Mutations at the interface of a nanobody and a Pandoraea cupin protein

The nanobody covered a patch of strands and adjoining loops, part hydrophobic and part charged, on a cupin domain-containing protein from Pandoraea. All structures and binding outcomes here were predicted computationally, and none was measured experimentally.

Target sequence: MTAPALITFAPAQAGEAIFDHPAQARRLEGNPQRVTRPFYTDALGEFDCGEWTCEPGAWRIAFGPHRQEYFSVIEGRIRISDLDGNASEFGPGDACVIPAGFEGVFEVVEPVRKHFVMFERKAQS

Starting nanobody: DVQLQASGGGSVQAGGSLRLSCVASQNISRFLFLGWYRQVPGSQRERVALIIKDWIKYAGSVEGRFTISRDNAKNSIYLQMNNLKPEDSAVYYCRAANKKVYWGQGTQVTVSS

Modelled complex:
Amino acid sequence: MTAPALITFAPAQAGEAIFDHPAQARRLEGNPQRVTRPFYTDALGEFDCGEWTCEPGAWRIAFGPHRQEYFSVIEGRIRISDLDGNASEFGPGDACVIPAGFEGVFEVVEPVRKHFVMFERKAQS
Amino acid sequence: DVQLQASGGGSVQAGGSLRLSCVASQNISRFLFLGWYRQVPGSQRERVALIIKDWIKYAGSVEGRFTISRDNAKNSIYLQMNNLKPEDSAVYYCRAANKKVYWGQGTQVTVSS
């Protein structure tokens, strides 16, 4: 067995970029391209982290009861609203946790780059 | 500014129906969030039904009994309330929001057992 090494967020250590768009049924504004550059995923797929970029746009989000996300904004501006429209904005240097069960609207106000950690506990049966 | 005029409240016996209407003074298609909220005295307003573009969500307590809809040509949103229960008694408020929030004045719904 090989001892684990640190994974830095250096560009050369990024995994293959994944390109997508918000699902049509959840899309609210635009059809922004999203790019995920994964840096690390644990063996169970519970802990995913990397870098993410996104064009301006907006879509609905609904986190399940076991899914949470930490992110910090490096460039750009994000606005997240709950279903009542209470909103917070995040610019460079700001951080946020989207907790399990959160429902709302995710908006990219200015083209964004963020580091993220997504945690999703898998079934314990 | 946008004005919302709510109507259609009243008294009904349990099991009855009411249809609430809310007319906006401006084009409702400009609002991202359209909805109905209700408030029992001494409590905070609670979300009953919500439209975000084409997506509709109901509070669990009213799902299957209430239907929210909109008519952009009439600048109106509606709440069809069927199989009403005494616990549905409240003042009902329509709401429209994007960056600013606009509330209707409220319409009383009273359901007797």

Numbering was sequential along each chain rather than by an antibody scheme. Initially, the binder's Phe33, Arg47, Leu50, Trp55 and Lys57 surrounded target Leu83, while its Ile52 and Lys53 lay against target Leu28. Binder Tyr37, Arg47 and Arg95 made polar contacts with target Asp84. Each round mutated the baseline, the best binder so far.

Round 1 combined S29T in CDR1 with N98R and K100D in CDR3, at positions that had no lasting contact with the target. Predicted affinity increased greatly, and this variant became the baseline. Arg98 formed salt bridges with target Glu29 and Glu107, despite the like charge of target Arg79 nearby. Binder Arg95 gained a hydrogen bond to target Asn86, and binder Lys99 settled against Arg79. Thr29 and Asp100 remained unengaged, suggesting that the arginine mattered most.

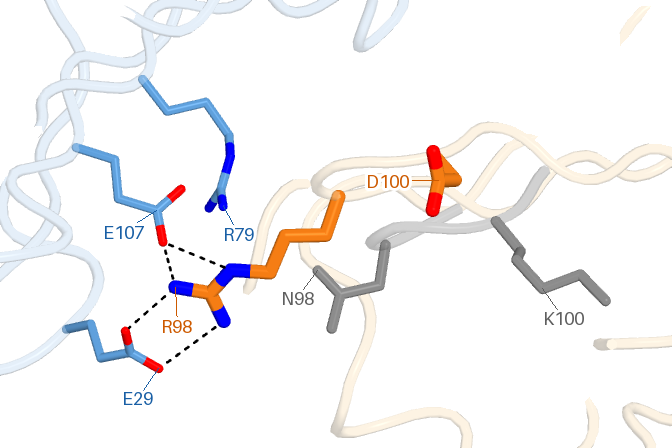
N98R and K100D with target Glu29, Arg79 and Glu107, with old side chains in gray, new ones in orange and target residues in blue. The close-ups each come from a single predicted structure, whose polar contacts are dashed; the discussion ignores those that don't recur across predictions.

Round 2 paired F33L in CDR1 with I52W in CDR2. Phe33 had rested on target Ser81, Leu83, Gly85 and Val105, and Ile52 on Leu28 and Val105. Predicted affinity decreased. Leu33 touched only target Asp84, while Trp52 kept the isoleucine's partners and added Leu83. The larger ring may not have compensated for the hydrophobic contact lost at position 33.

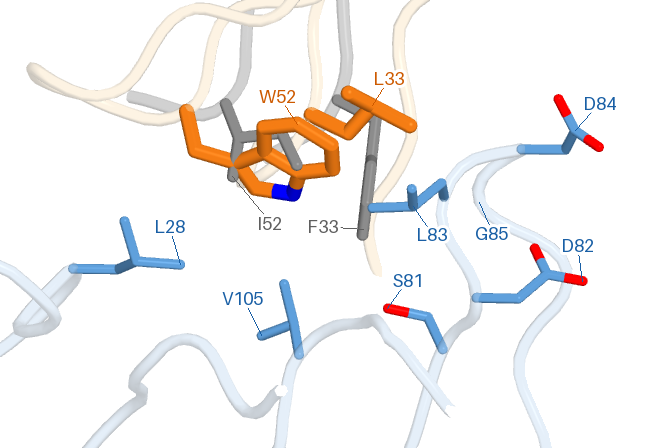
F33L and I52W near target Leu28, Leu83, Asp84 and Val105.

In round 3, I52W was accompanied by L50M and V101Y. Ile52 had contacted target Leu28 and Val105, Leu50 had met Leu83, and Val101 in CDR3 had grazed Gly85. A large decrease in predicted affinity followed, and the binder could not be placed reliably. Since Trp52 had allowed a defined complex in round 2, the other mutations or their combination probably contributed.

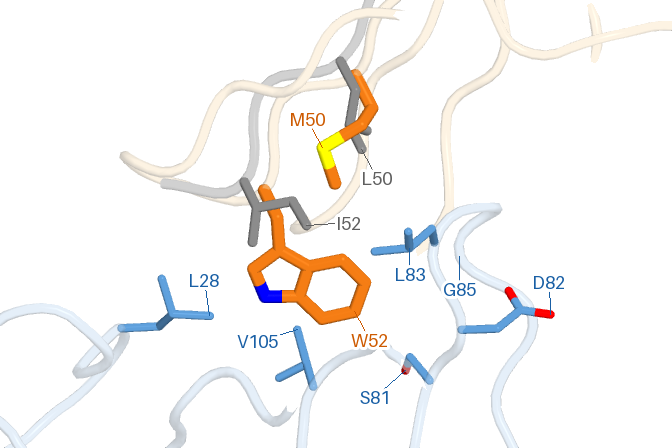
I52W and L50M near target Leu28, Leu83 and Val105.

Round 4 tested F33S alone, replacing the ring that spanned target Ser81, Leu83, Gly85 and Val105. Predicted affinity decreased sharply, and no dependable binding geometry emerged. A small, polar serine presumably left the hydrophobic surface of Leu83 and Val105 poorly covered.

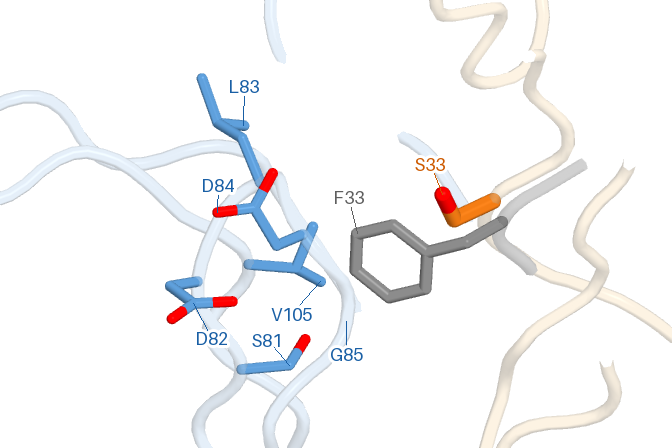
F33S near target Ser81, Leu83, Gly85 and Val105.

Round 5 changed the same ring through F33Q and added K99W, at the CDR3 lysine lying against target Arg79. The result was a large decrease in predicted affinity, with the binder's position uncertain. Glutamine's amide may have suited the hydrophobic patch poorly, although the tryptophan could also have been responsible.

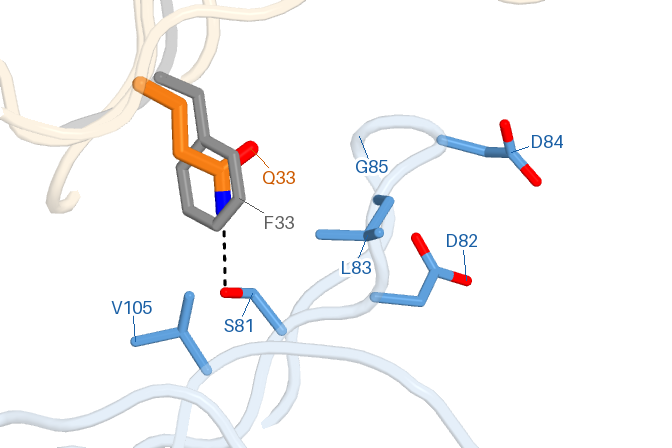
F33Q near target Ser81, Leu83, Gly85 and Val105.

Round 6 combined L32F, F33S and K57S. Leu32 had brushed target Leu28, Val105 and Glu107, while Phe33 and the CDR2 residue Lys57 both contacted Leu83. Predicted affinity decreased steeply, without a trustworthy model of the complex. F33S had done this alone, so little could be inferred about its companions.

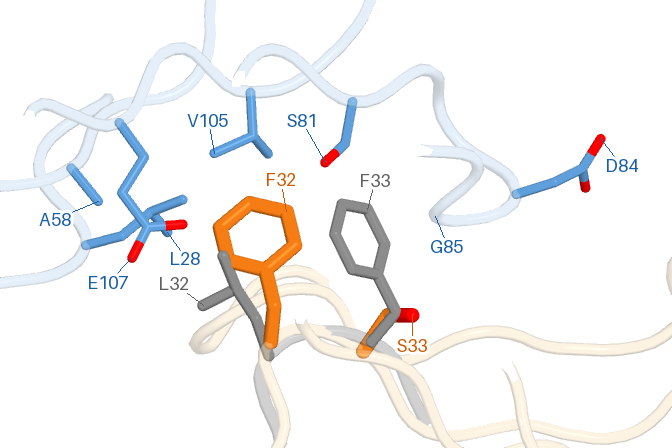
L32F and F33S laid onto the earlier design's pose, near target Leu28, Ala58, Val105 and Glu107.

Round 7 introduced F33Y, L50W and I52V, at residues that together covered target Leu83, Val105 and Leu28. Predicted affinity decreased greatly. Tyr33 kept the phenylalanine's contacts and hydrogen-bonded to target Ser81 and the Asp82 backbone, and Trp50 bonded to the Leu83 backbone. Val52 retained Leu28 but lost Val105. The contacts did not readily explain so large a loss, though crowding or the cost of burying polar groups was possible.

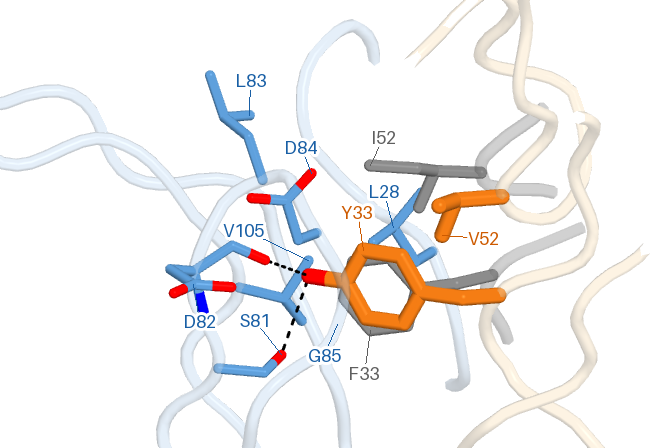
F33Y and I52V near target Leu28, Ser81, Asp82, Leu83 and Val105.

Round 8 made F31L in CDR1, with K99N and D100T in CDR3. Of the original residues, only Lys99 had consistently touched the target, at Arg79. Here predicted affinity decreased. Asn99 hydrogen-bonded to Arg79, Leu31 and Thr100 stayed clear of the target, and binder Arg95 lost its bond to target Asn86. A shift in CDR3 may have been involved, but no mutation could be singled out.

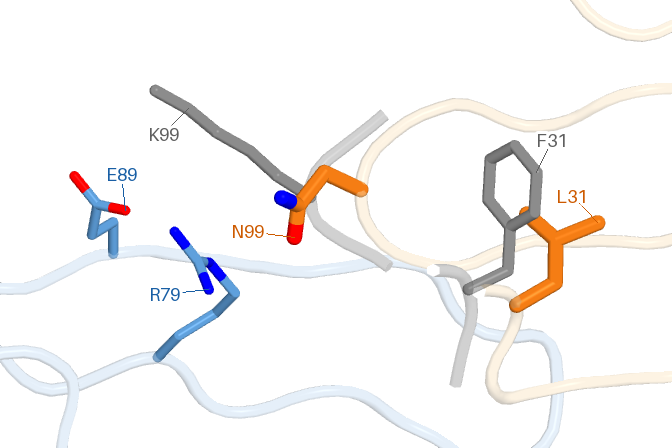
K99N and F31L with target Arg79 and Glu89.

Round 9 brought together L32M, R98Y and K99W. Leu32 had lightly touched target Leu28, Val105 and Glu107, Arg98 had paired with Glu29 and Glu107, and Lys99 had leaned on Arg79. Predicted affinity showed a large decrease, and the binding arrangement was unresolved. An uncharged tyrosine could not replace the salt bridges, which was a plausible cause among several.

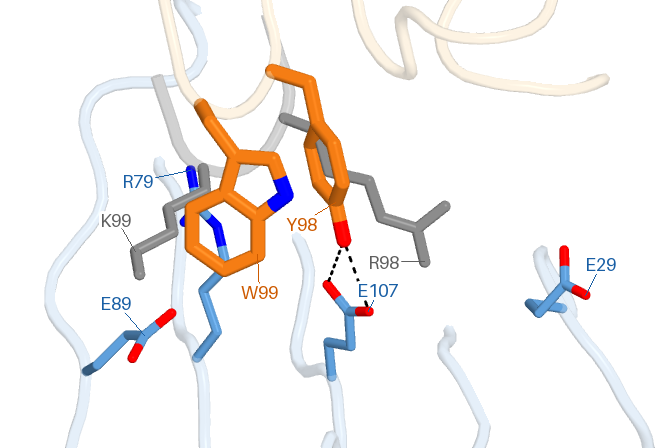
R98Y and K99W near target Glu29, Arg79, Glu89 and Glu107.

Round 10 made only R98N, returning the partner of target Glu29 and Glu107 to its starting identity. Predicted affinity decreased sharply. Asn98 merely skimmed target Gly85, and the contacts of binder Arg95 with Asn86 and binder Lys99 with Arg79 disappeared. This isolated Arg98 as a major contributor to round 1, probably because its long, positive side chain reached the glutamates and helped position CDR3.

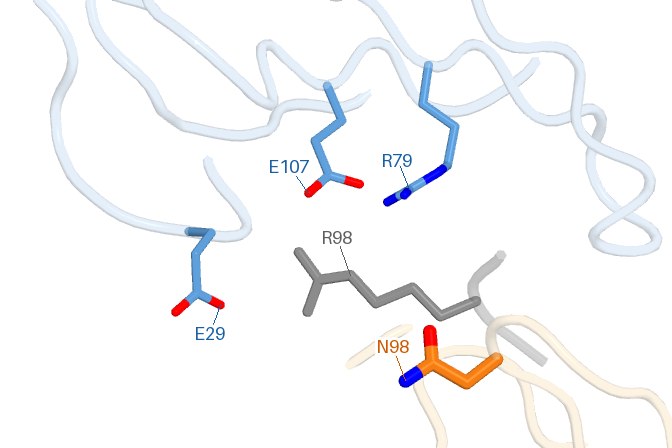
R98N with target Glu29, Arg79 and Glu107.

Round 11 combined L32F, F33L and R95K. Leu32 and Phe33 had bordered target Val105, while Arg95 in CDR3 had hydrogen-bonded to the Asp84 backbone and to Asn86. Predicted affinity underwent a large decrease, and no reliable complex was obtained. Lysine preserved the charge but lacked arginine's branched hydrogen-bonding group, which may have compounded the CDR1 changes.

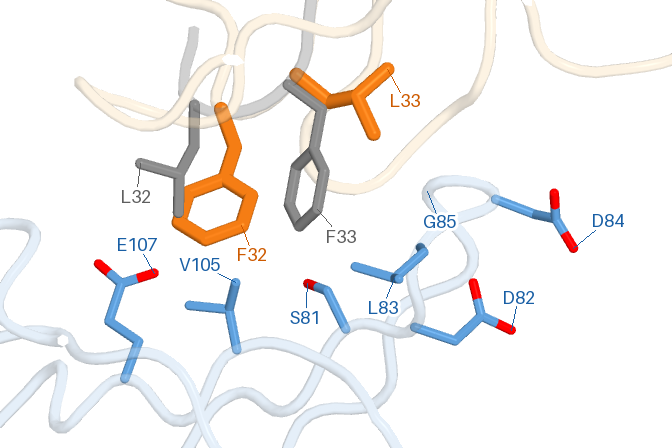
F33L and L32F near target Leu83, Asp84, Val105 and Glu107.

In round 12, R98N and D100K restored the starting CDR3. Arg98 had bridged target Glu29 and Glu107, whereas Asp100 had no stable partner. Predicted affinity decreased greatly, and the binder's placement became uncertain. Losing Arg98 was probably enough to account for the decrease, leaving the role of Asp100 unsettled.

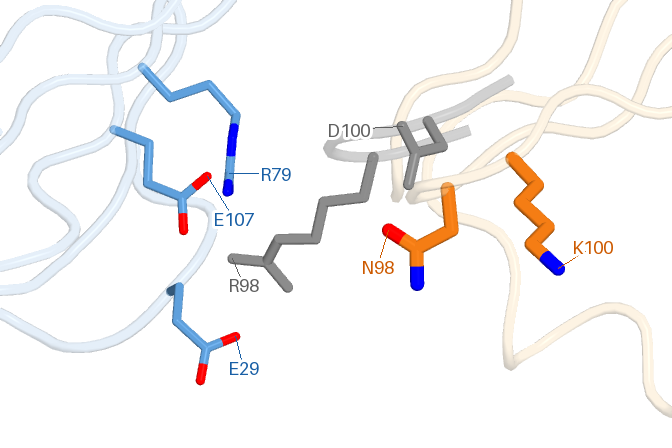
R98N and D100K with target Glu29, Arg79 and Glu107.

Round 13 tested V101A, shortening a CDR3 side chain in marginal contact with target Gly85. Predicted affinity increased, and the mutation joined the baseline. Ala101 had no persistent target contact, and binder Arg95 no longer pressed against Asp84, although its backbone hydrogen bond remained. The contacts did not explain the gain; a smaller residue may have let the loop sit more easily.

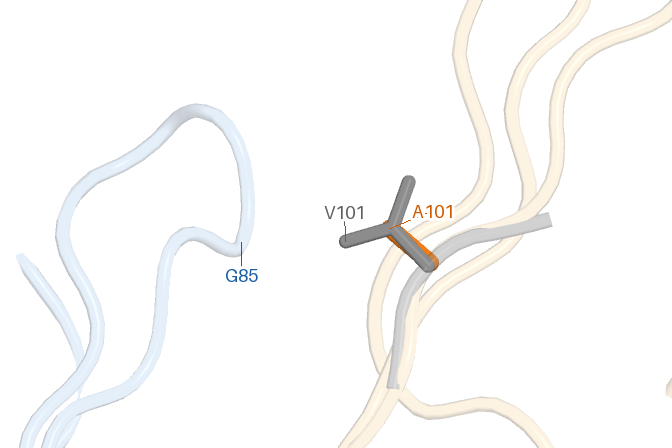
V101A beside target Gly85.

Round 14 paired F33N with I52V, at residues that shared target Val105 and also covered Leu83 and Leu28, respectively. There was a large decrease in predicted affinity. Asn33 hydrogen-bonded to the Leu83 backbone and touched Gly85, while Val52 reached only Leu28. The new bond apparently could not offset the hydrophobic cover lost from Leu83 and Val105.

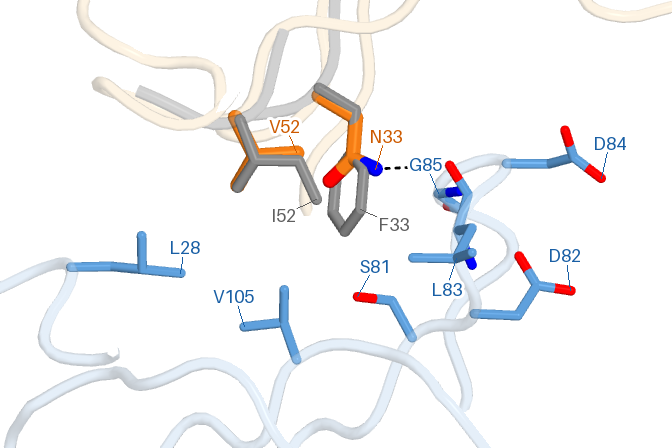
F33N and I52V near target Leu28, Leu83, Gly85 and Val105.

Round 15 revisited those positions with F33I and I52L, again replacing the ring on target Leu83 and Val105 and the isoleucine on Leu28 and Val105. Predicted affinity increased, and both mutations were carried forward. Ile33 held Leu83 and Val105, unlike Leu33 in round 2, while Leu52 kept Leu28 and exchanged Val105 for Arg60. The gain came despite lost hydrogen bonds from binder Lys53 to the Leu28 backbone and from binder Arg95 to Asn86. A better hydrophobic fit was the likely reason, although neither mutation was tested alone.

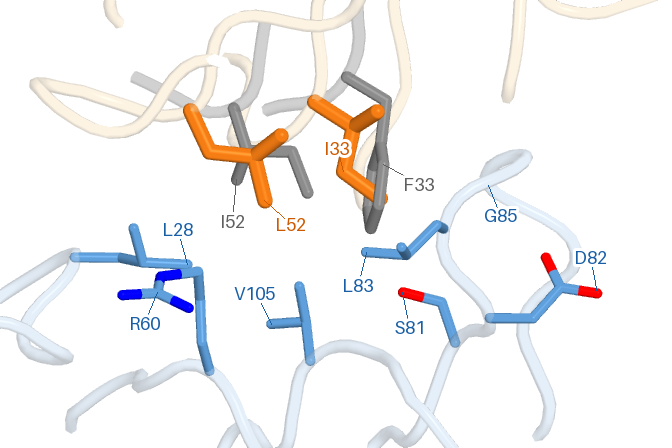
F33I and I52L near target Leu28, Arg60, Leu83 and Val105.

Round 16 combined L32F in CDR1 with A97V in CDR3. Leu32 had grazed target Leu28, Ala58, Val105 and Glu107, and Ala97 had sat against Gly85. Predicted affinity decreased greatly. Phe32 made fuller contact with Leu28, Glu29, Ala58 and Val105, and binder Lys53 engaged target Arg27. However, Val97 only brushed Gly85, and binder Tyr37 lay less closely against Asp84. The added bulk may have tilted the binder away from the Asp84 loop.

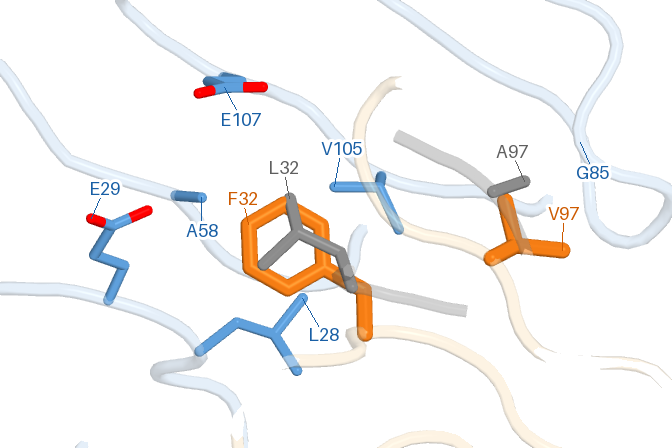
L32F and A97V near target Leu28, Glu29, Ala58, Gly85 and Val105.

The best design came from round 15 and carried S29T, F33I, I52L, N98R, K100D and V101A. Its interface was modelled with confidence, and its predicted affinity was far above that of the starting nanobody.

Final nanobody: DVQLQASGGGSVQAGGSLRLSCVASQNITRFLILGWYRQVPGSQRERVALILKDWIKYAGSVEGRFTISRDNAKNSIYLQMNNLKPEDSAVYYCRAARKDAYWGQGTQVTVSS

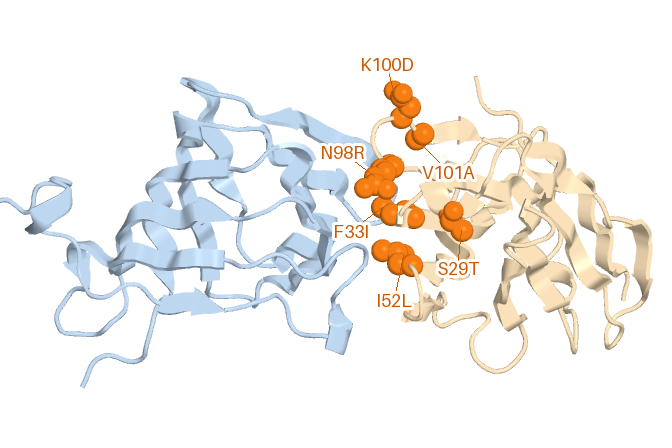
The whole final complex, with the target in pale blue, the binder in pale orange and side chains that differ from the start as orange spheres.

Overall, the predictions favored a binder that covered target Leu28, Leu83 and Val105 with hydrophobic side chains and paired with the acidic residues around them. The clearest preferences were arginine at binder position 98, facing target Glu29 and Glu107, and a nonpolar residue at position 33 that reached Leu83 and Val105. Ile33 with Leu52 was the best combination tried, and alanine was preferred to valine at position 101. Binder Leu50, Trp55 and Lys57 stayed against target Leu83, and binder Tyr37, Arg47 and Arg95 supplied polar partners for Asp84, although none was tested individually.

The predictions disfavored removing Arg98 or placing polar residues at position 33, even when these formed new hydrogen bonds. Variants with valine or tryptophan at position 52, or with larger side chains at 32, 50, 97, 99 or 101, also fared poorly, but always alongside other mutations, so those cautions were less certain.